The starting design is a nanobody (VHH) set against a mostly helical surface of its target, a response regulator.

Target sequence: MTGDDIFKGKKILVVDDERDVLETLEELLDEFDIETASTFESAIELMESKAYDAAILDIMGVKGFDLLEIAAEKKIPVLMLTAHGLNPDNLVGSIKLGAKSYIPKEKMSEIDIYLKEVLIAQEKGIEKPGNWFARLGSFFDNRFGEGWKNKDKRFWEEFDRTFEVSKDELEKIM

Starting nanobody: DVQLVESGGGLVQPGGSLRLSCAASESAFKFYSFAWYRQGPGEQRELVAVIFGDGSTEYADSVKGRFTISRDNAKNMVYLLMSNLRPEDTAVYYCNRYYGDPWGQGTQVTVSS

The predicted pose of the binder on its target:
Amino acid sequence: MTGDDIFKGKKILVVDDERDVLETLEELLDEFDIETASTFESAIELMESKAYDAAILDIMGVKGFDLLEIAAEKKIPVLMLTAHGLNPDNLVGSIKLGAKSYIPKEKMSEIDIYLKEVLIAQEKGIEKPGNWFARLGSFFDNRFGEGWKNKDKRFWEEFDRTFEVSKDELEKIM
Amino acid sequence: DVQLVESGGGLVQPGGSLRLSCAASESAFKFYSFAWYRQGPGEQRELVAVIFGDGSTEYADSVKGRFTISRDNAKNMVYLLMSNLRPEDTAVYYCNRYYGDPWGQGTQVTVSS
């Protein structure tokens, strides 16, 4: 079984109020069926009328946490992709509300890697896709400052425990 | 999963005021949007007011100008201040996540002379 076969025909909703970001994501993810929305209202209309295999949501400008709640109710896996919402509280909040990953826009050129991990995990029934947090560890340390996880120490202890289990399960399948 | 407990209902005269409270027990409170709903006798539940995570609000036409929804993220509380109450505001009032299913017993508001 090849990973490429499970990506064919996947429909991805991308929500961001910045046109340049939407255009860039369409180019970066050209192997997928990309549909875009630039407002909260249009994103809601799309999620109500169509089925999506995943969604990529900004936080700011589009009520991204509201969209995340709606997507979670519809069982649509969500990647958060953000610049102005990039802080430790929003990272924790995104995970708690059910986002599958939380990606800085500075790392947007690698978005296909993160999206494919989410799609593989979804296809195989793995709840938390493996590697995104490990890949971004040094970025978060540099951006948020050393020791930034101390504010939410108990949360991160539980997250690290469950994250490693899901990563191991995903690697067994891939 | 947010658990919500409503309080503050009671009997009030027409023209009076009442403040309903909704206590949340979940640490992700500030990221959720909340709403107050009400259900009168023999009626369907109707949306009364919404407060979003960014603090913005929306109201049903029947309560605009009389009701105010608010939140206190430090205390994990949602409030509904009801002013200039009318007999038709009589209902069980429920607090819930805006995008979640309603649950709980609600709090009874009765507007009567």

Numbering is sequential along each chain and follows no antibody scheme. All structures and outcomes here are computed predictions, untested by experiment.

In the binder's CDR1, S27 and A28 meet target K96, K30 forms a salt bridge with target D89, and F31 covers target F65, N90, G93 and L97. Binder Y32 and S33 lie alongside. In CDR3, R97 pairs with target E69 and E73, while Y99 rests on target D66, E69 and I70. Each variant makes substitutions in the incumbent, the best binder so far.

## Variant 1

Q: Binder Y32 lies against target E69 and L97. True or false: Y32->L weakens predicted binding.

A: False, it is predicted to strengthen, and this variant becomes the incumbent. Leucine keeps the same partners. Binder F52 now reaches target K63, the S33 backbone hydrogen-bonds to target D66, and A28 shifts from target K96 to L97. The smaller side chain may let the loops settle better.

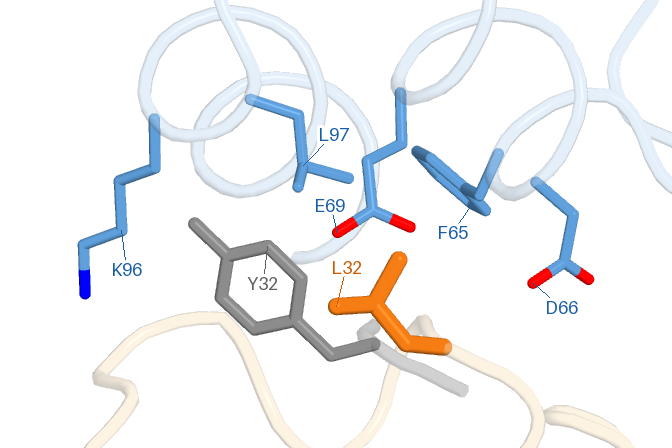
Y32->L near target F65, E69 and L97, with the old side chain gray, the new one orange and target residues blue. Here and below, any dashes link polar atoms that lie close in one sampled model; some don't hold up in repeat predictions, and the text doesn't count them.

## Variant 2

Q: Binder S27 grazes target K96, F52 touches target K63, and Y99 now rests on target F40 and I44. How would predicted binding shift with S27->K, F52->L and Y99->S?

A: It would likely weaken sharply. No reliable placement emerges, and the three effects cannot be separated.

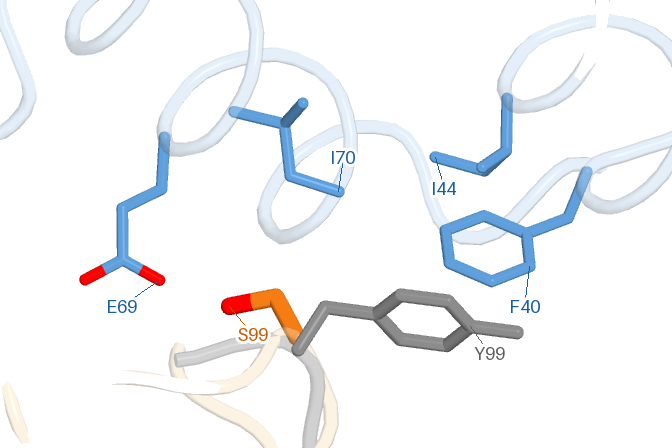
Y99->S, overlaid on the earlier pose, near target F40, I44 and I70.

## Variant 3

Q: Binder Y98 contacts target F40. Is the Y98->I variant a stronger predicted binder than the incumbent?

A: No, they are predicted to be about equivalent, so the incumbent stays. Isoleucine keeps target F40 and adds D66, while binder Y99 trades target F40 for a hydrogen bond to E48. An aliphatic side chain apparently serves as well as the ring.

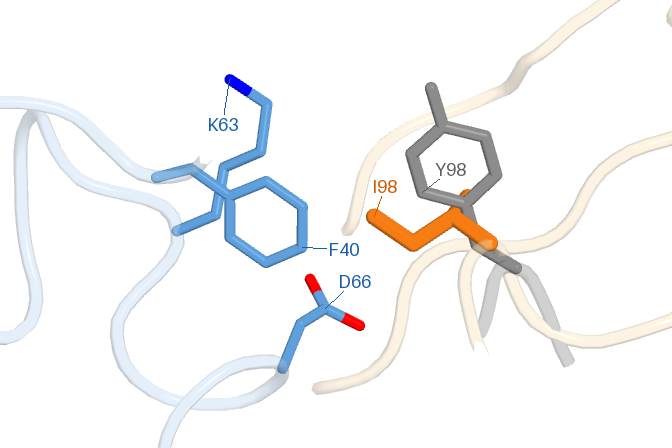
Y98->I near target F40, K63 and D66.

## Variant 4

Q: Binder A28 touches target L97, K30 pairs with target D89, and F31 covers target F65, D89 and G93. Would A28->Y, K30->R and F31->P disrupt predicted binding?

A: No, modelled strength looks undisturbed, and the incumbent stays. The pose changes, however: Y28 meets target I44, E48 and I70, R30 pairs with target E73, and P31 touches target I70 and E73. These contacts may offset those lost.

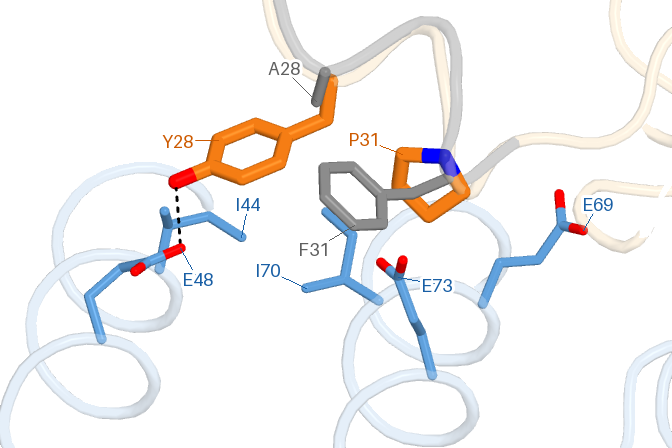
F31->P and A28->Y near target I44, E48, I70 and E73, with the old binder overlaid on the new pose.

## Variant 5

Q: Binder F31 sits on target F65, D89 and G93, F52 on target K63, and Y99 on target F40 and I44. True or false: F31->Y, F52->L and Y99->M weaken predicted binding.

A: True, it is predicted to weaken. In a different pose, Y31 meets target E73, L52 brushes target L97, and M99 occupies target F65, N90 and G93. No single substitution can be blamed.

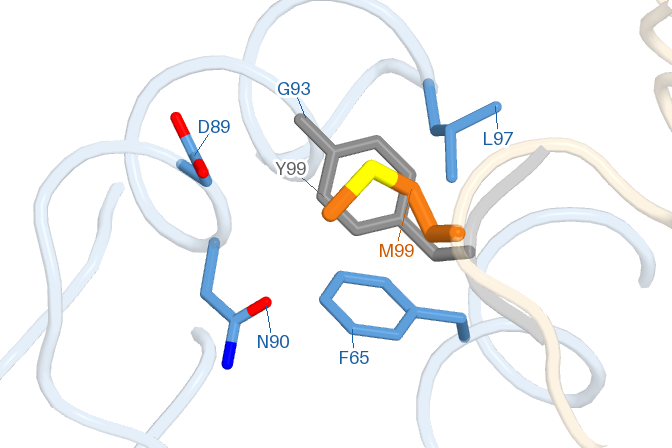
Y99->M near target F65, N90 and G93, with the old binder overlaid on the new pose.

## Variant 6

Q: Binder E26, in CDR1, has no lasting target contact. How would predicted binding shift with E26->R?

A: It would probably not shift, and the incumbent stays. Arginine forms a salt bridge with target E69, but exposed ion pairs often gain little over contact with water.

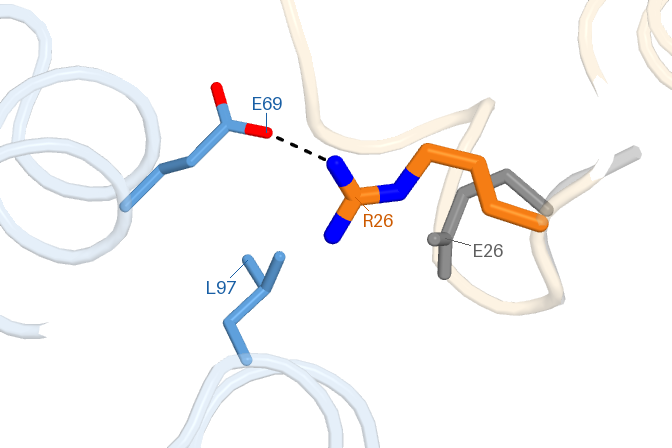
E26->R near target E69 and L97.

## Variant 7

Q: Binder S27 skims target K96, F31 covers target F65, D89 and G93, and Y98 touches target F40. Is the variant with S27->W, F31->Q and Y98->N a stronger predicted binder?

A: No, it is predicted to be far weaker, with no dependable pose. Added bulk at 27 or the loss of either hydrophobic contact could be responsible.

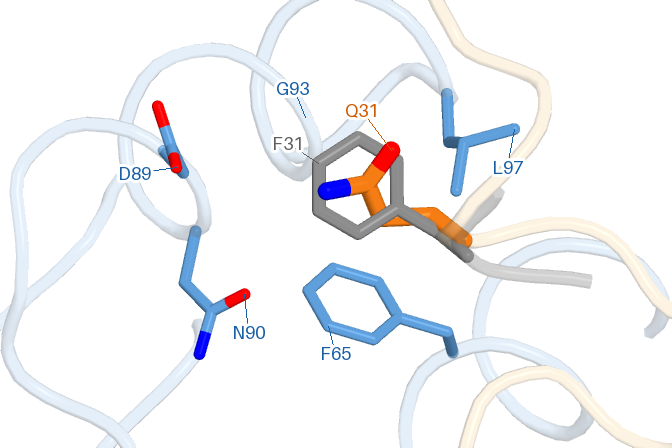
F31->Q near target F65, D89, G93 and L97.

## Variant 8

Q: Binder Y99 rests on target F40 and I44. Would Y99->D disrupt predicted binding?

A: Yes, modelled binding weakens. Aspartate only grazes target I44. A short, charged side chain probably suits this hydrophobic patch poorly, especially with acidic residues around it.

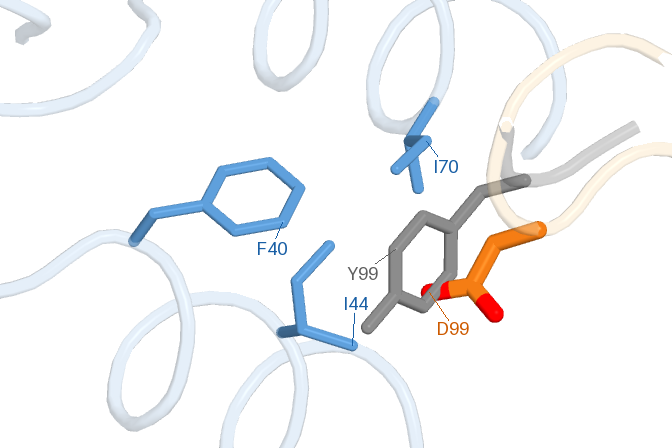
Y99->D near target F40, I44 and I70.

## Variant 9

Q: Binder S27 lies just within reach of target K96. True or false: S27->R weakens predicted binding.

A: True, predicted binding falls steeply, and no credible pose remains. The variants carrying lysine or tryptophan here fared similarly, which suggests limited room. Repulsion from target K96 may add to the cost of a positive charge.

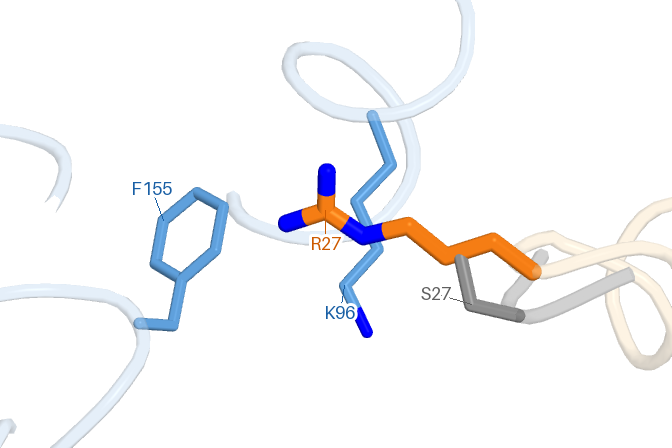
S27->R, overlaid on the earlier pose, near target K96 and F155.

## Variant 10

Q: Binder S33 hydrogen-bonds to target D66 through both side chain and backbone. How would predicted binding shift with S33->R?

A: It would likely weaken greatly, leaving the pose uncertain. Although arginine can pair with aspartate, it is probably too long for so close an approach.

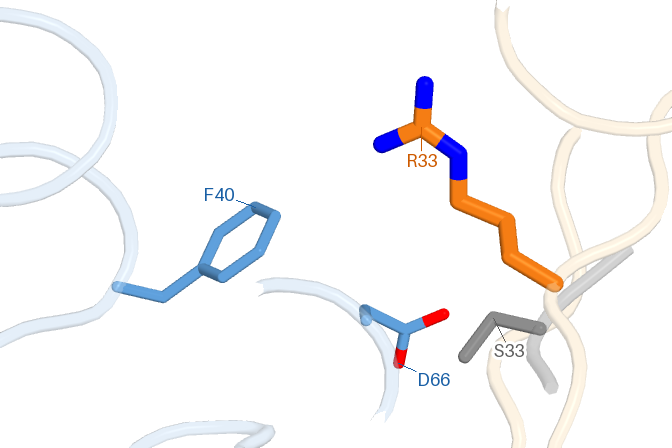
S33->R near target F40 and D66.

## Variant 11

Q: Binder D101, in CDR3, makes no regular target contact. Is the D101->K variant a stronger predicted binder than the incumbent?

A: Yes, it is predicted to be stronger and becomes the incumbent. Lysine forms salt bridges with target E69 and E73, while binder R97 releases target E73. Reversing a negative charge beside these glutamates plausibly removes repulsion as well as adding attraction.

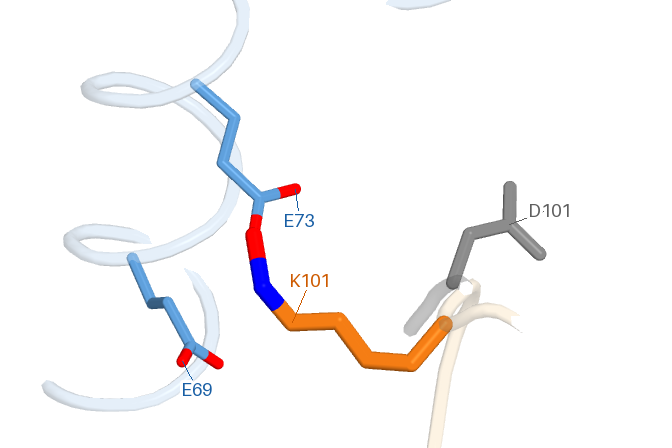
D101->K near target E69 and E73.

## Variant 12

Q: Binder E26 still lacks a stable partner. With K101 in place, would E26->R disrupt predicted binding?

A: Yes, modelled binding now weakens. R26 pairs with target E69 and binder R97 regains target E73, but K101 loses its salt bridges. The basic side chains may be competing for the same glutamates.

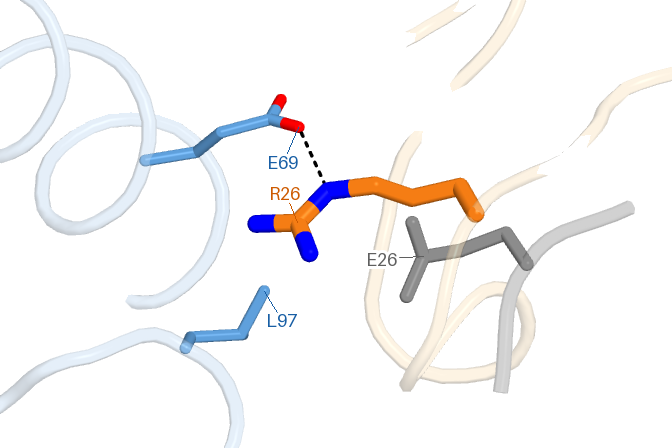
E26->R near target E69 and L97.

## Variant 13

Q: Binder S33 retains its hydrogen bonds to target D66. True or false: S33->N weakens predicted binding.

A: True, it is predicted to be much weaker, with no trustworthy placement. Asparagine can also donate hydrogen bonds, so serine's size and geometry seem to matter beyond its polarity.

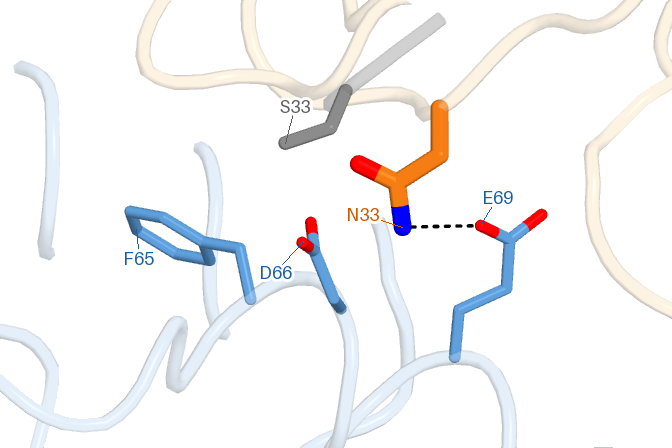
S33->N near target F65, D66 and E69.

## Variant 14

Q: How would predicted binding shift if binder S33, the partner of target D66, took on S33->L?

A: It would likely weaken drastically, again without a settled pose. Leucine adds bulk and removes the hydroxyl. Charged, polar and hydrophobic replacements all fare badly, pointing to a tight site.

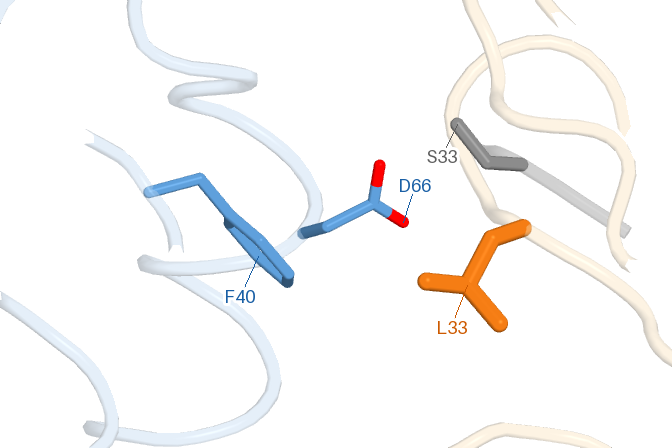
S33->L near target F40 and D66.

## Variant 15

Q: Binder E26 and T57 (CDR2) have no consistent target contacts, while Y98 touches target F40 and K63. Is the variant with E26->R, T57->I and Y98->I a stronger predicted binder?

A: Yes, it is predicted to be stronger, and all three substitutions enter the incumbent. R26 pairs with target E69, I98 adds target D66, and I57 stays off the target. Binder R97 regains target E73 as K101 loses its salt bridges.

The same exchange accompanied the setback with E26->R alone, so these contacts do not explain the gain. Y98->I alone was neutral earlier and T57->I is untested alone, so credit belongs to the combination.

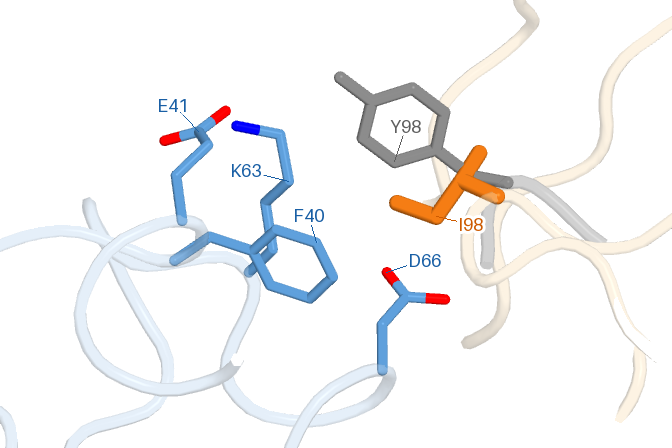
Y98->I near target F40, K63 and D66.

## Variant 16

Q: Binder F52 leans on target K63. Would F52->Y disrupt predicted binding?

A: No, modelled binding looks undisturbed, and the incumbent stays. Tyrosine keeps the same contact, and its hydroxyl seems to add little.

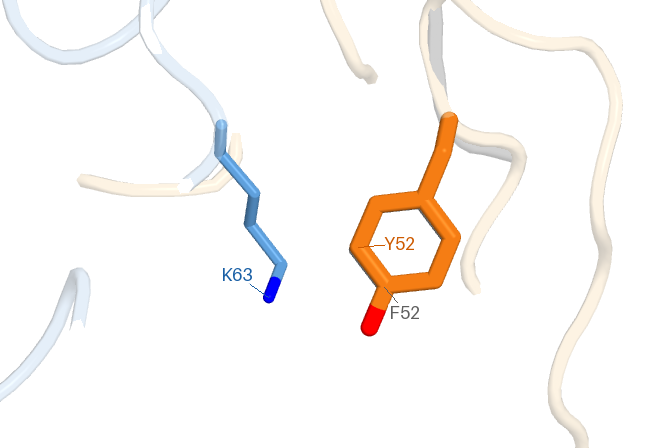
F52->Y near target K63.

## Variant 17

Q: Binder G100, in CDR3, has no persistent target contact. True or false: G100->A weakens predicted binding.

A: True, it is predicted to weaken. Alanine stays clear of the target, but binder Y99 loses target I70 and its hydrogen bond to E48, gaining F40 instead. Glycine may allow a backbone shape that positions Y99.

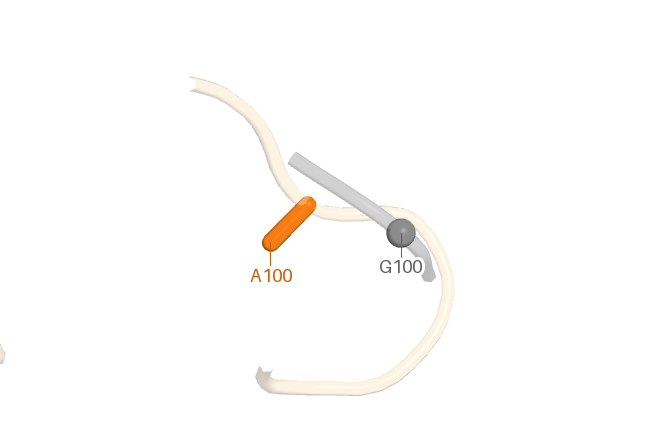
G100->A, with no target residue near enough to draw.

## Variant 18

Q: Binder A28 touches target L97. How would predicted binding shift with A28->Y?

A: It would likely weaken sharply. Tyrosine contacts target K96 and L97, but binder R26 loses its salt bridge to target E69. The ring may crowd CDR1 here; when it was tolerated earlier, it came with other substitutions and another pose.

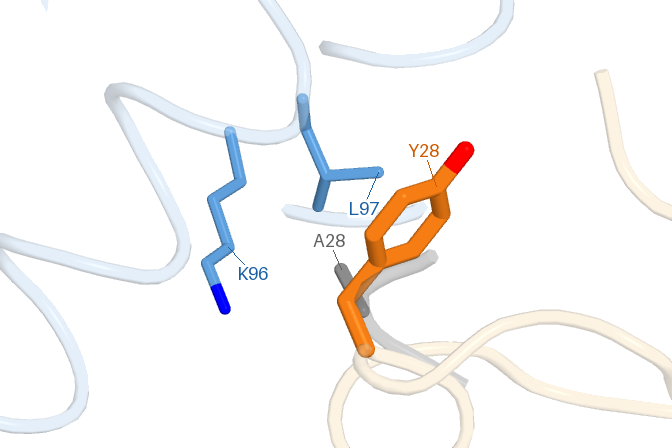
A28->Y near target K96 and L97.

## What this target wants

The best design comes from variant 15 and carries E26->R, Y32->L, T57->I, Y98->I and D101->K. Its predicted binding is far stronger than the starting design's, with moderate confidence in the interface.

Final nanobody: DVQLVESGGGLVQPGGSLRLSCAASRSAFKFLSFAWYRQGPGEQRELVAVIFGDGSIEYADSVKGRFTISRDNAKNMVYLLMSNLRPEDTAVYYCNRIYGKPWGQGTQVTVSS

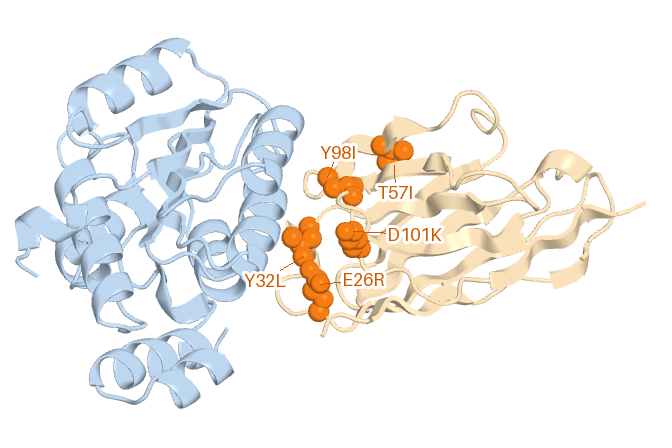
The final complex, with the target pale blue, the binder pale orange and substituted side chains as orange spheres.

The predictions favor hydrophobic binder residues on two patches. F31 and L32 cover the one around target F65, G93 and L97. I98 and Y99 cover target F40, I44 and I70, with Y99 also hydrogen-bonding to target E48. Between the patches, serine at binder position 33 holds target D66. Either phenylalanine or tyrosine at binder position 52 suits target K63.

They also favor positive charge facing the target's acids: binder K30 at target D89, and R26 and R97 at target E69 and E73. Lysine is preferred to aspartate at binder position 101, although its salt bridges do not persist in the final design. More positive charge does not reliably help.

In this pose, the predictions argue against bulk at binder positions 27 and 28, larger replacements for S33, aspartate at 99, and giving up the glycine at 100.